Substitutions in a minibinder against KhpA

The target was the RNA-binding protein KhpA, from the Terrabacteria group.

Target sequence: MAINYDVLIKNMVTPLVLHPEDVLVKTLADDGNELAIQVLVHEDDLGRVIGKGGKIASAIRTIVYAGASKEGKHVRIDIDAF

Starting binder: SKRKKLIKKNALEFFGSYMEIMKDYKNSPDAKSPKTLKRIKRVKKGVKAIFKFLLKLDPDFDFIKKLIKKV

In silico complex, binder last:
Amino acid sequence: MAINYDVLIKNMVTPLVLHPEDVLVKTLADDGNELAIQVLVHEDDLGRVIGKGGKIASAIRTIVYAGASKEGKHVRIDIDAF
Amino acid sequence: SKRKKLIKKNALEFFGSYMEIMKDYKNSPDAKSPKTLKRIKRVKKGVKAIFKFLLKLDPDFDFIKKLIKKV
């Protein structure tokens, strides 16, 4: 039914990291059509979430975007470290 | 379809990263420690959550059945 993007993204990211307690998923903006989400991780974990050649971050975005498309939304995901 | 293929490709990439992490934990000197077993369990939970989400998007994703067998 409705997708909880914060929960989905946190579930995808937390298993990748050494510091799961430092994973923060924050909605920066939501105007009903466009959704901006920031993912913050420990600096030691950023490379794990990005992946070689950015492949893991790209996979996260593609999976989330597929869900967003079913809801008629455009989602932007920024992945950063503290 | 082209969209289904893209989703499948990226799900396989993401699953591959989880399997690599699991392999590293299982091959580590402390593989049987409670800390490492907890991390393995967390990876398995993450895989299952992604499978559930993907099957909700399209119940006919047959590749999910094959991935479940590997977990």

All structures and binding effects described here were predicted by computation rather than measured.

1. The binder's first substitutions were leucine 6 to phenylalanine, glutamate 13 to glycine and arginine 42 to tyrosine. All told, predicted binding was about the same, so the starting sequence remained the working design. The new rings simply inherited their predecessors' target partners, Thr62 for Phe6 and Thr14 and Pro20 for Tyr42, while Gly13 gave up contact with target Lys55.

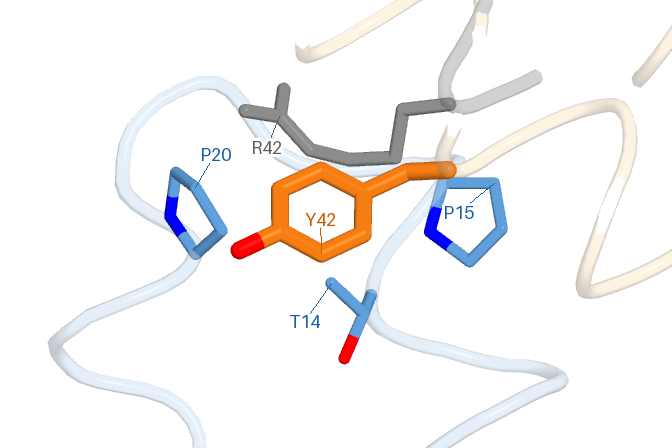
Arginine 42 (gray) to tyrosine (orange), with target Thr14, Pro15 and Pro20 in blue. Only one of the repeated predictions is pictured each time, with dashes for its possible hydrogen bonds; the text goes by what most predictions agree on, which may be fewer bonds.

2. Arginine 3 to aspartate came with valine 43 to alanine. Next to the working design, this variant was predicted to bind far better, and it took over. Ala43 still rested on target Pro15, Asp3 shed only marginal contacts, and binder Ile21 now reached target Val17, Leu18 and Arg48. A smaller residue at 43 may have let the helices settle differently, but neither substitution was tested alone.

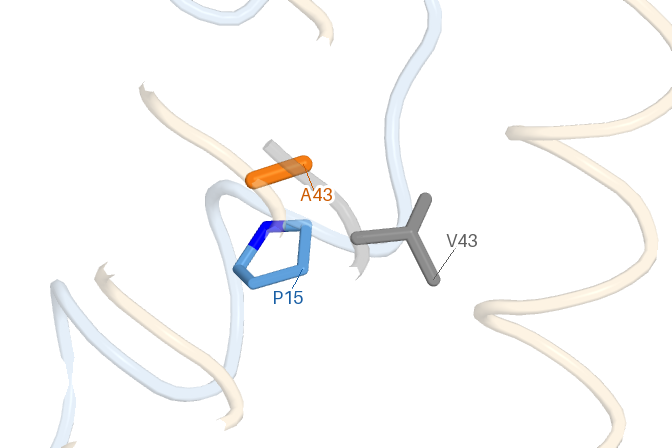
Valine 43 to alanine, beside target Pro15.

3. With glutamate 13 to leucine and phenylalanine 53 to valine, the modelled hold on the target loosened sharply, and both were dropped. Leucine could not keep the salt bridge to target Lys55, and the shorter Val53 retained target Leu8 and Ile63 but lost Ile3. Since Gly13 had been tolerated in round 1, the missing ring is the likelier cause.

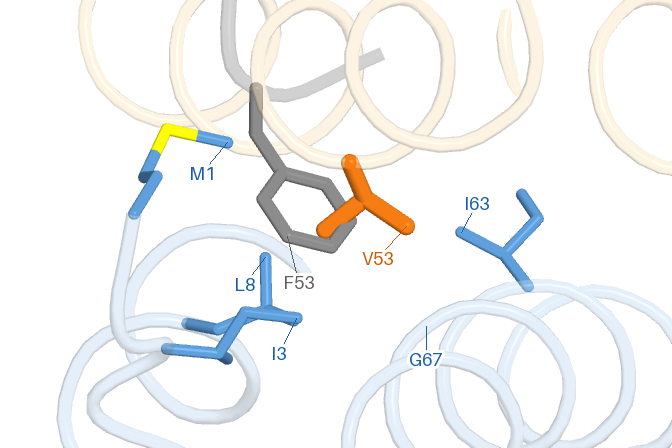
Phenylalanine 53 to valine, with target Ile3, Leu8 and Ile63.

4. This round combined leucine 6 to glutamine, valine 47 to leucine and leucine 54 to isoleucine. Overall, the variant was predicted to bind much more weakly and was discarded. Positions 6 and 54 kept their partners, but Leu47 lost target Pro15, and binder Glu13 lost its salt bridge. That suggests a shifted fit, though no single substitution can be blamed.

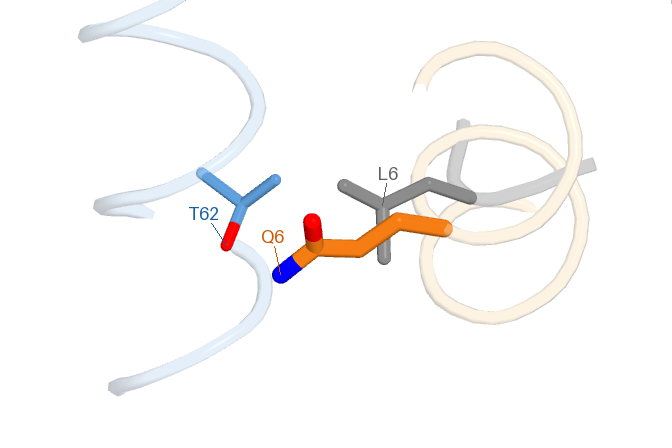
Leucine 6 to glutamine, beside target Thr62.

5. Next came isoleucine 21 to leucine and arginine 39 to lysine. Against the working design, predicted binding improved, and both were carried forward. Leu21 still covered target Leu16, Val17 and Leu18, and Lys39 preserved a hydrogen bond to the backbone of that Leu18. Contact with target Arg48 and a salt bridge to target Glu21 disappeared, so the contacts do not explain the gain.

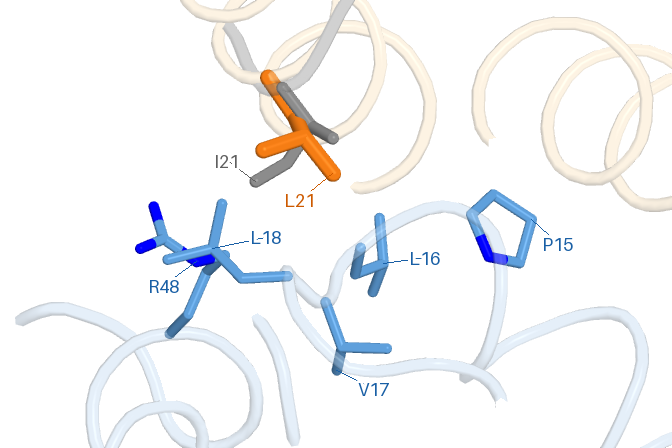
Isoleucine 21 to leucine, with target Leu16, Val17, Leu18 and Arg48.

6. With lysine 2 to histidine and tyrosine 18 to methionine, the computed grip became far looser, and neither was kept. Position 2 had no lasting target contact either way. Met18 touched target Pro15 and Leu16 more than tyrosine had, but binder Phe14 lost target Leu16, and binder Leu21 lost target Val17 and Leu18. The ring at 18 may help position its neighbours.

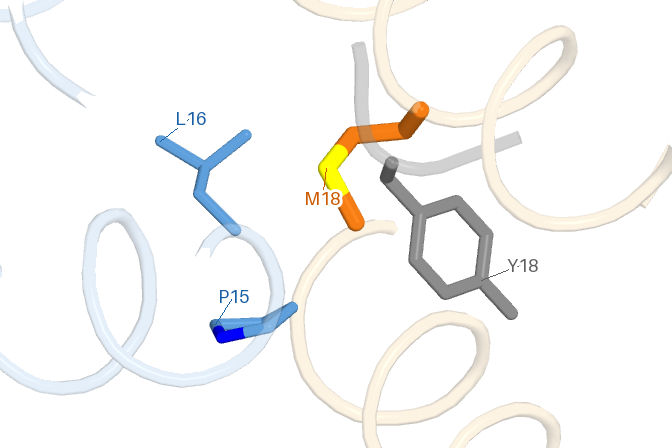
Tyrosine 18 to methionine, with target Pro15 and Leu16.

7. Phenylalanine 14 to tryptophan, leucine 21 to alanine and glycine 46 to lysine came together. In all, the variant was predicted to bind more strongly and became the working design. Trp14 kept target Met12 and Leu16 and added a hydrogen bond to the Met12 backbone, which a phenylalanine ring cannot donate. Where glycine had only grazed the target, Lys46 hydrogen-bonded to its Asn11 and lay along Thr14 and Pro15. Ala21 retained only target Leu16, while binder Asp24 gained a salt bridge to target Arg48. Any of these changes could have contributed.

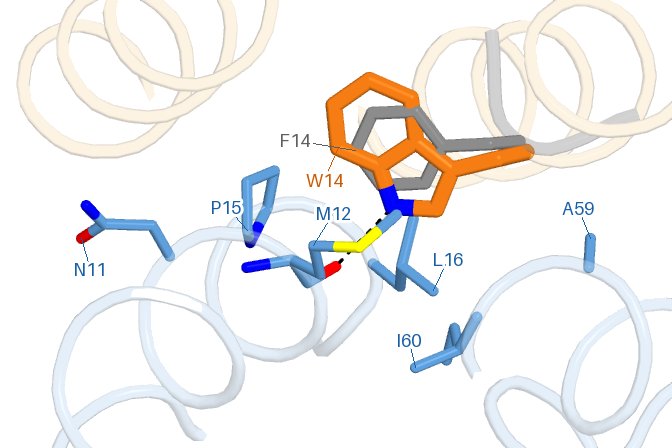
Phenylalanine 14 to tryptophan, with target Met12, Pro15 and Leu16.

8. Asparagine 10 to aspartate was paired with lysine 56 to serine. Compared with the working design, the variant was expected to bind about equally well and was not adopted. Asp10 stayed against target Ala59 and Thr62 and added a hydrogen bond to the latter, while Ser56 lost target Met1. These effects may have cancelled, or both may have been small.

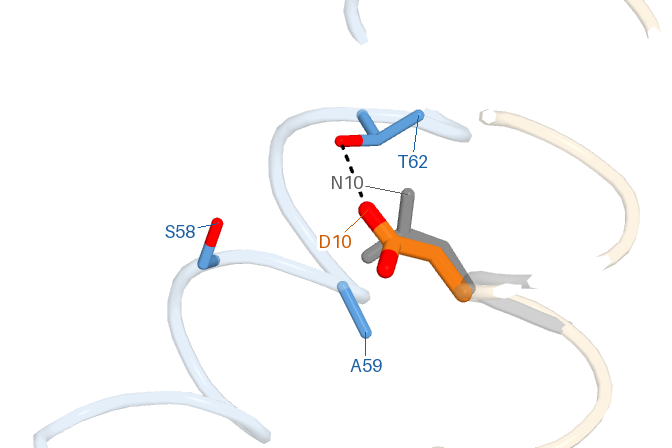
Asparagine 10 to aspartate, with target Ser58, Ala59 and Thr62.

9. With glutamate 13 to aspartate and lysine 56 to arginine, the predicted hold was essentially unchanged, and the working design stood. The shorter Asp13 lost the salt bridge to target Lys55, and Arg56 kept contact with target Met1. The bridge seems to be worth little, as is common when water competes for the charges.

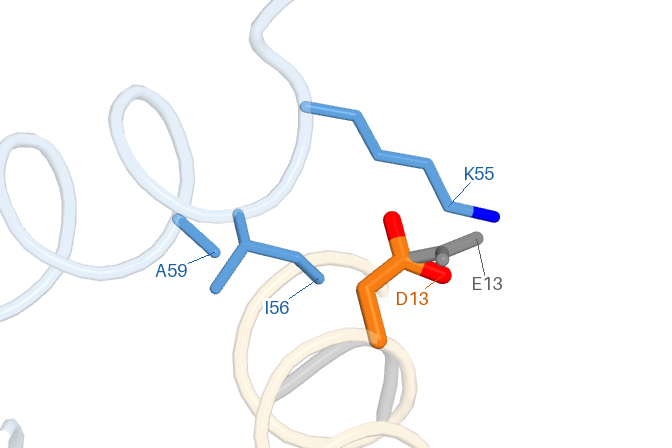
Glutamate 13 to aspartate, with target Lys55 and Ile56.

10. This round tried tryptophan 14 to arginine, serine 17 to threonine and lysine 46 to arginine. Taken together, they made predicted binding far weaker and were rejected. The variant could not be placed reliably on the target, so its contacts are unknown. Putting a charge where tryptophan had met the target's hydrophobic Met12 and Leu16 is a plausible cause.

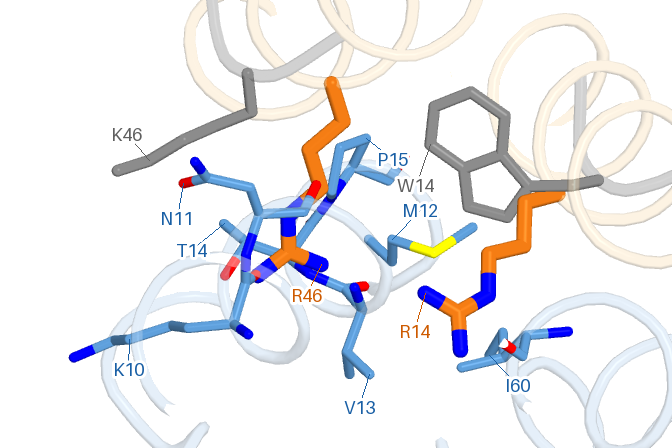
Tryptophan 14 to arginine and lysine 46 to arginine, overlaid on the earlier design's pose, with target Asn11, Met12 and Pro15.

11. Isoleucine 50 to methionine came with leucine 54 to phenylalanine. Next to the working design, modelled binding was about equal, so neither was kept. Met50 added target Leu8 to the existing Asn11 and Met12 contacts, and Phe54 leaned on target Ile63, which leucine had only brushed. Extra hydrophobic contact here brought no evident benefit.

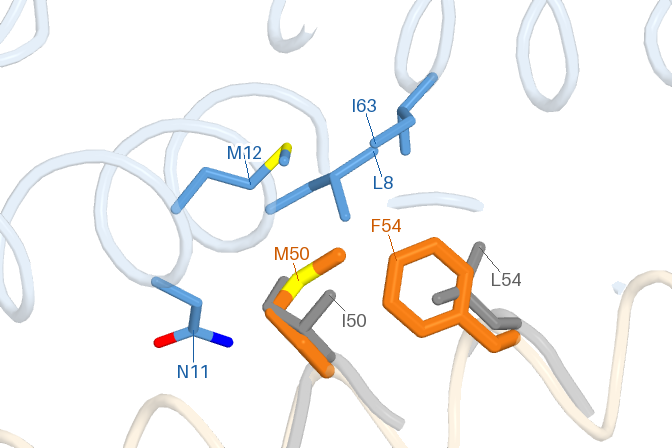
Isoleucine 50 to methionine and leucine 54 to phenylalanine, with target Leu8, Asn11, Met12 and Ile63.

12. With tyrosine 18 to phenylalanine and phenylalanine 53 to tyrosine, the expected hold hardly moved, and the working design stayed. Phe18 remained on target Pro15. Tyr53 kept target Ile3, Leu8 and Ile63, reached Met1 and Gly67, and hydrogen-bonded to the backbones of Ile63 and Gly67. The rings probably mattered more than the hydroxyls.

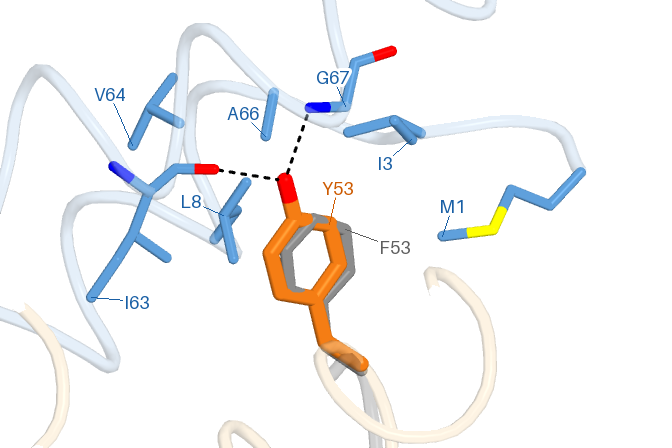
Phenylalanine 53 to tyrosine, with target Ile3, Leu8, Ile63 and Gly67.

13. Tyrosine 25 to phenylalanine was combined with lysine 35 to leucine. All told, the variant was predicted to bind much as before and was set aside. Phe25 still touched target Leu18 but lost a hydrogen bond to the target's Val17 backbone, apparently a dispensable one. Position 35 had no stable target partner in either form.

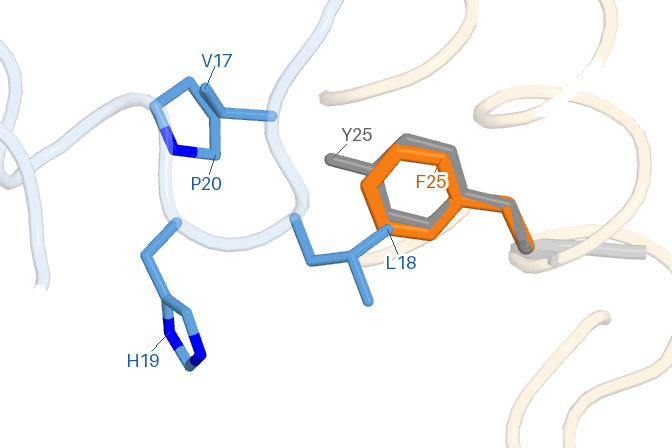
Tyrosine 25 to phenylalanine, with target Val17 and Leu18.

14. Next were asparagine 10 to aspartate, tryptophan 14 to isoleucine and alanine 21 to lysine. Relative to the working design, predicted binding was far worse, and the set was dropped. No trustworthy bound arrangement emerged. Asp10 had been tolerated in round 8, so suspicion falls on the lost ring at 14 or the new charge at 21, both at positions that had faced target Leu16.

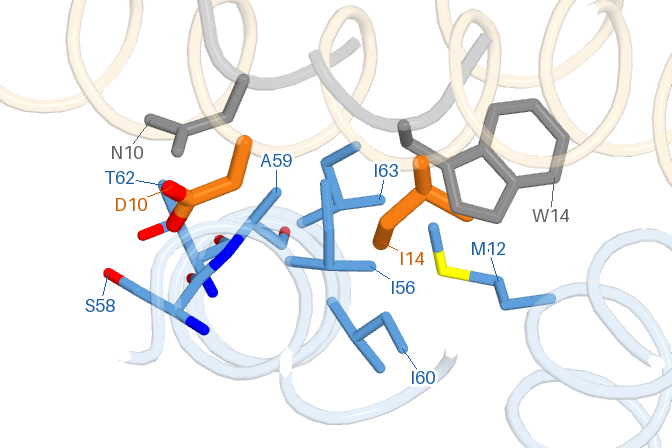
Tryptophan 14 to isoleucine and asparagine 10 to aspartate, overlaid on the earlier design's pose, with target Met12, Ala59 and Thr62.

15. With leucine 6 to methionine and glutamate 13 to aspartate, the computed hold stayed about level, and neither was retained. Met6 took leucine's place against target Thr62. This time Asp13 kept the salt bridge to target Lys55, yet the outcome matched round 9, again suggesting a minor role for that pair.

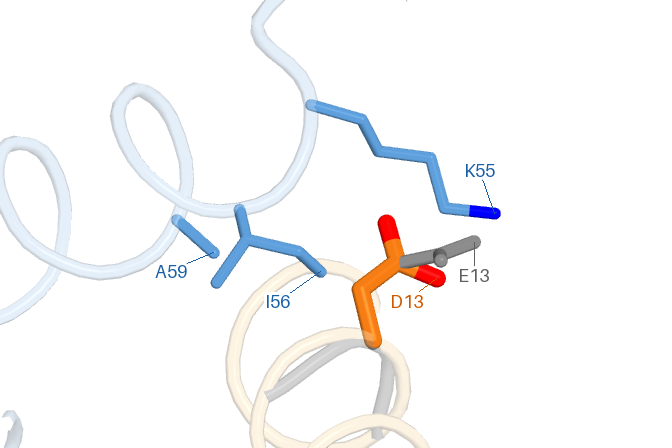
Glutamate 13 to aspartate, with target Lys55, Ile56 and Ala59.

16. This round joined tyrosine 18 to phenylalanine, lysine 39 to alanine and arginine 42 to tyrosine. The variant was predicted to bind about as well as the working design, which stayed. Phe18 kept target Pro15, while Ala39 lost the hydrogen bond to the target's Leu18 backbone. Tyr42 kept target Thr14 and removed a positive charge near target Lys10, possibly offsetting that loss.

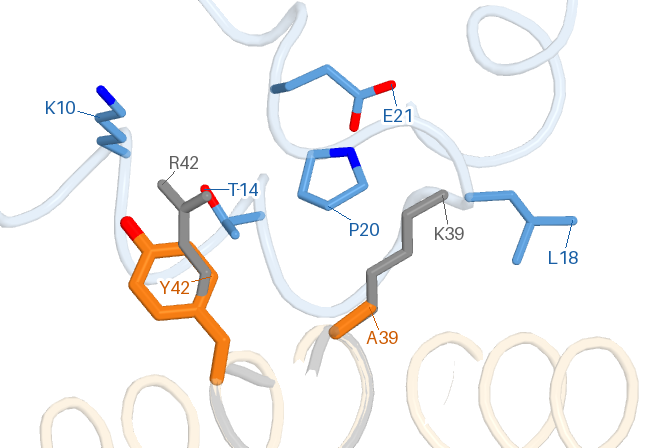
Arginine 42 to tyrosine and lysine 39 to alanine, with target Lys10, Thr14, Leu18 and Pro20.

17. With isoleucine 7 to tyrosine, tyrosine 18 to leucine and lysine 39 to leucine, the predicted hold loosened greatly, and none was kept. Tyr7 touched target Thr62 as well as Ala66, and binder Leu18 stayed on target Pro15. Leu39 lost the backbone hydrogen bond, but round 16 had tolerated that. As in round 6, removing the ring at 18 is a likely cause, though the bulkier Tyr7 cannot be excluded.

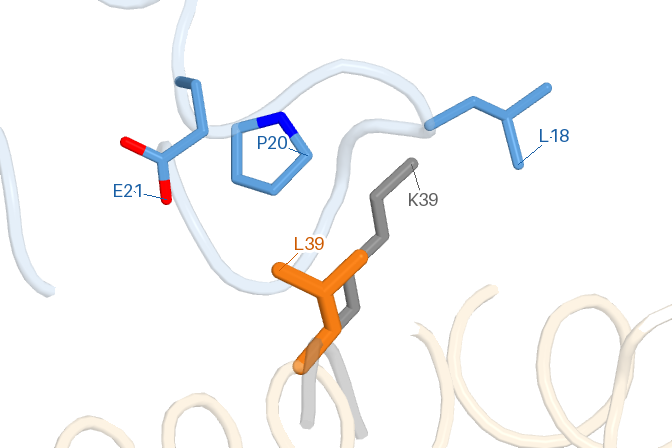
Lysine 39 to leucine, with target Leu18, Pro20 and Glu21.

The best design came from round 7 and was predicted to bind far better than the start, with a confidently modelled interface. It carried the substituted residues Asp3, Trp14, Ala21, Lys39, Ala43 and Lys46.

Final binder: SKDKKLIKKNALEWFGSYMEAMKDYKNSPDAKSPKTLKKIKRAKKKVKAIFKFLLKLDPDFDFIKKLIKKV

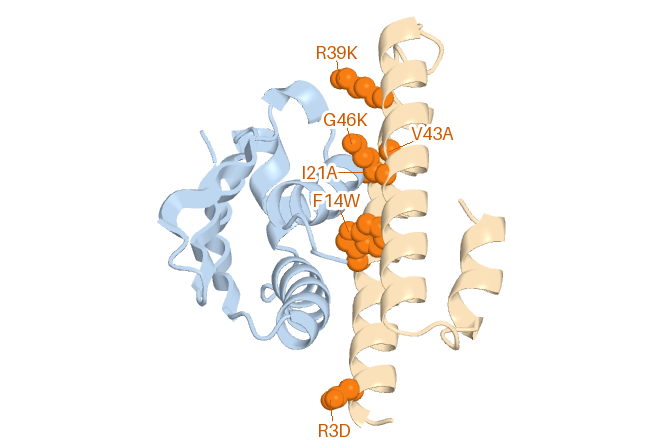
The final complex, with the target pale blue, the binder pale orange and side chains that differ from the start as orange spheres.

For KhpA, the predictions favor two binder helices covering the target's hydrophobic Met12, Pro15 and Leu16 and its Ile3, Leu8 and Ile63 patch. Aromatic binder residues appear to carry the interface: tryptophan at 14, and tyrosine or phenylalanine at 18 and 53. Around them, the favored combination has a small alanine at 43 against target Pro15, a nonpolar residue at 21 against target Leu16, and lysine at 46 reaching target Asn11. These assignments are inferences, because substitutions always came in groups.

The predictions argue against non-aromatic residues at binder positions 14, 18 and 53, since every variant with one fared far worse, and against positive charges at 14 or 21. Binder positions 13, 42 and 56 were forgiving, and neither extra bulk at 54 nor added hydrogen bonds at 10 and 53 came with stronger predicted binding.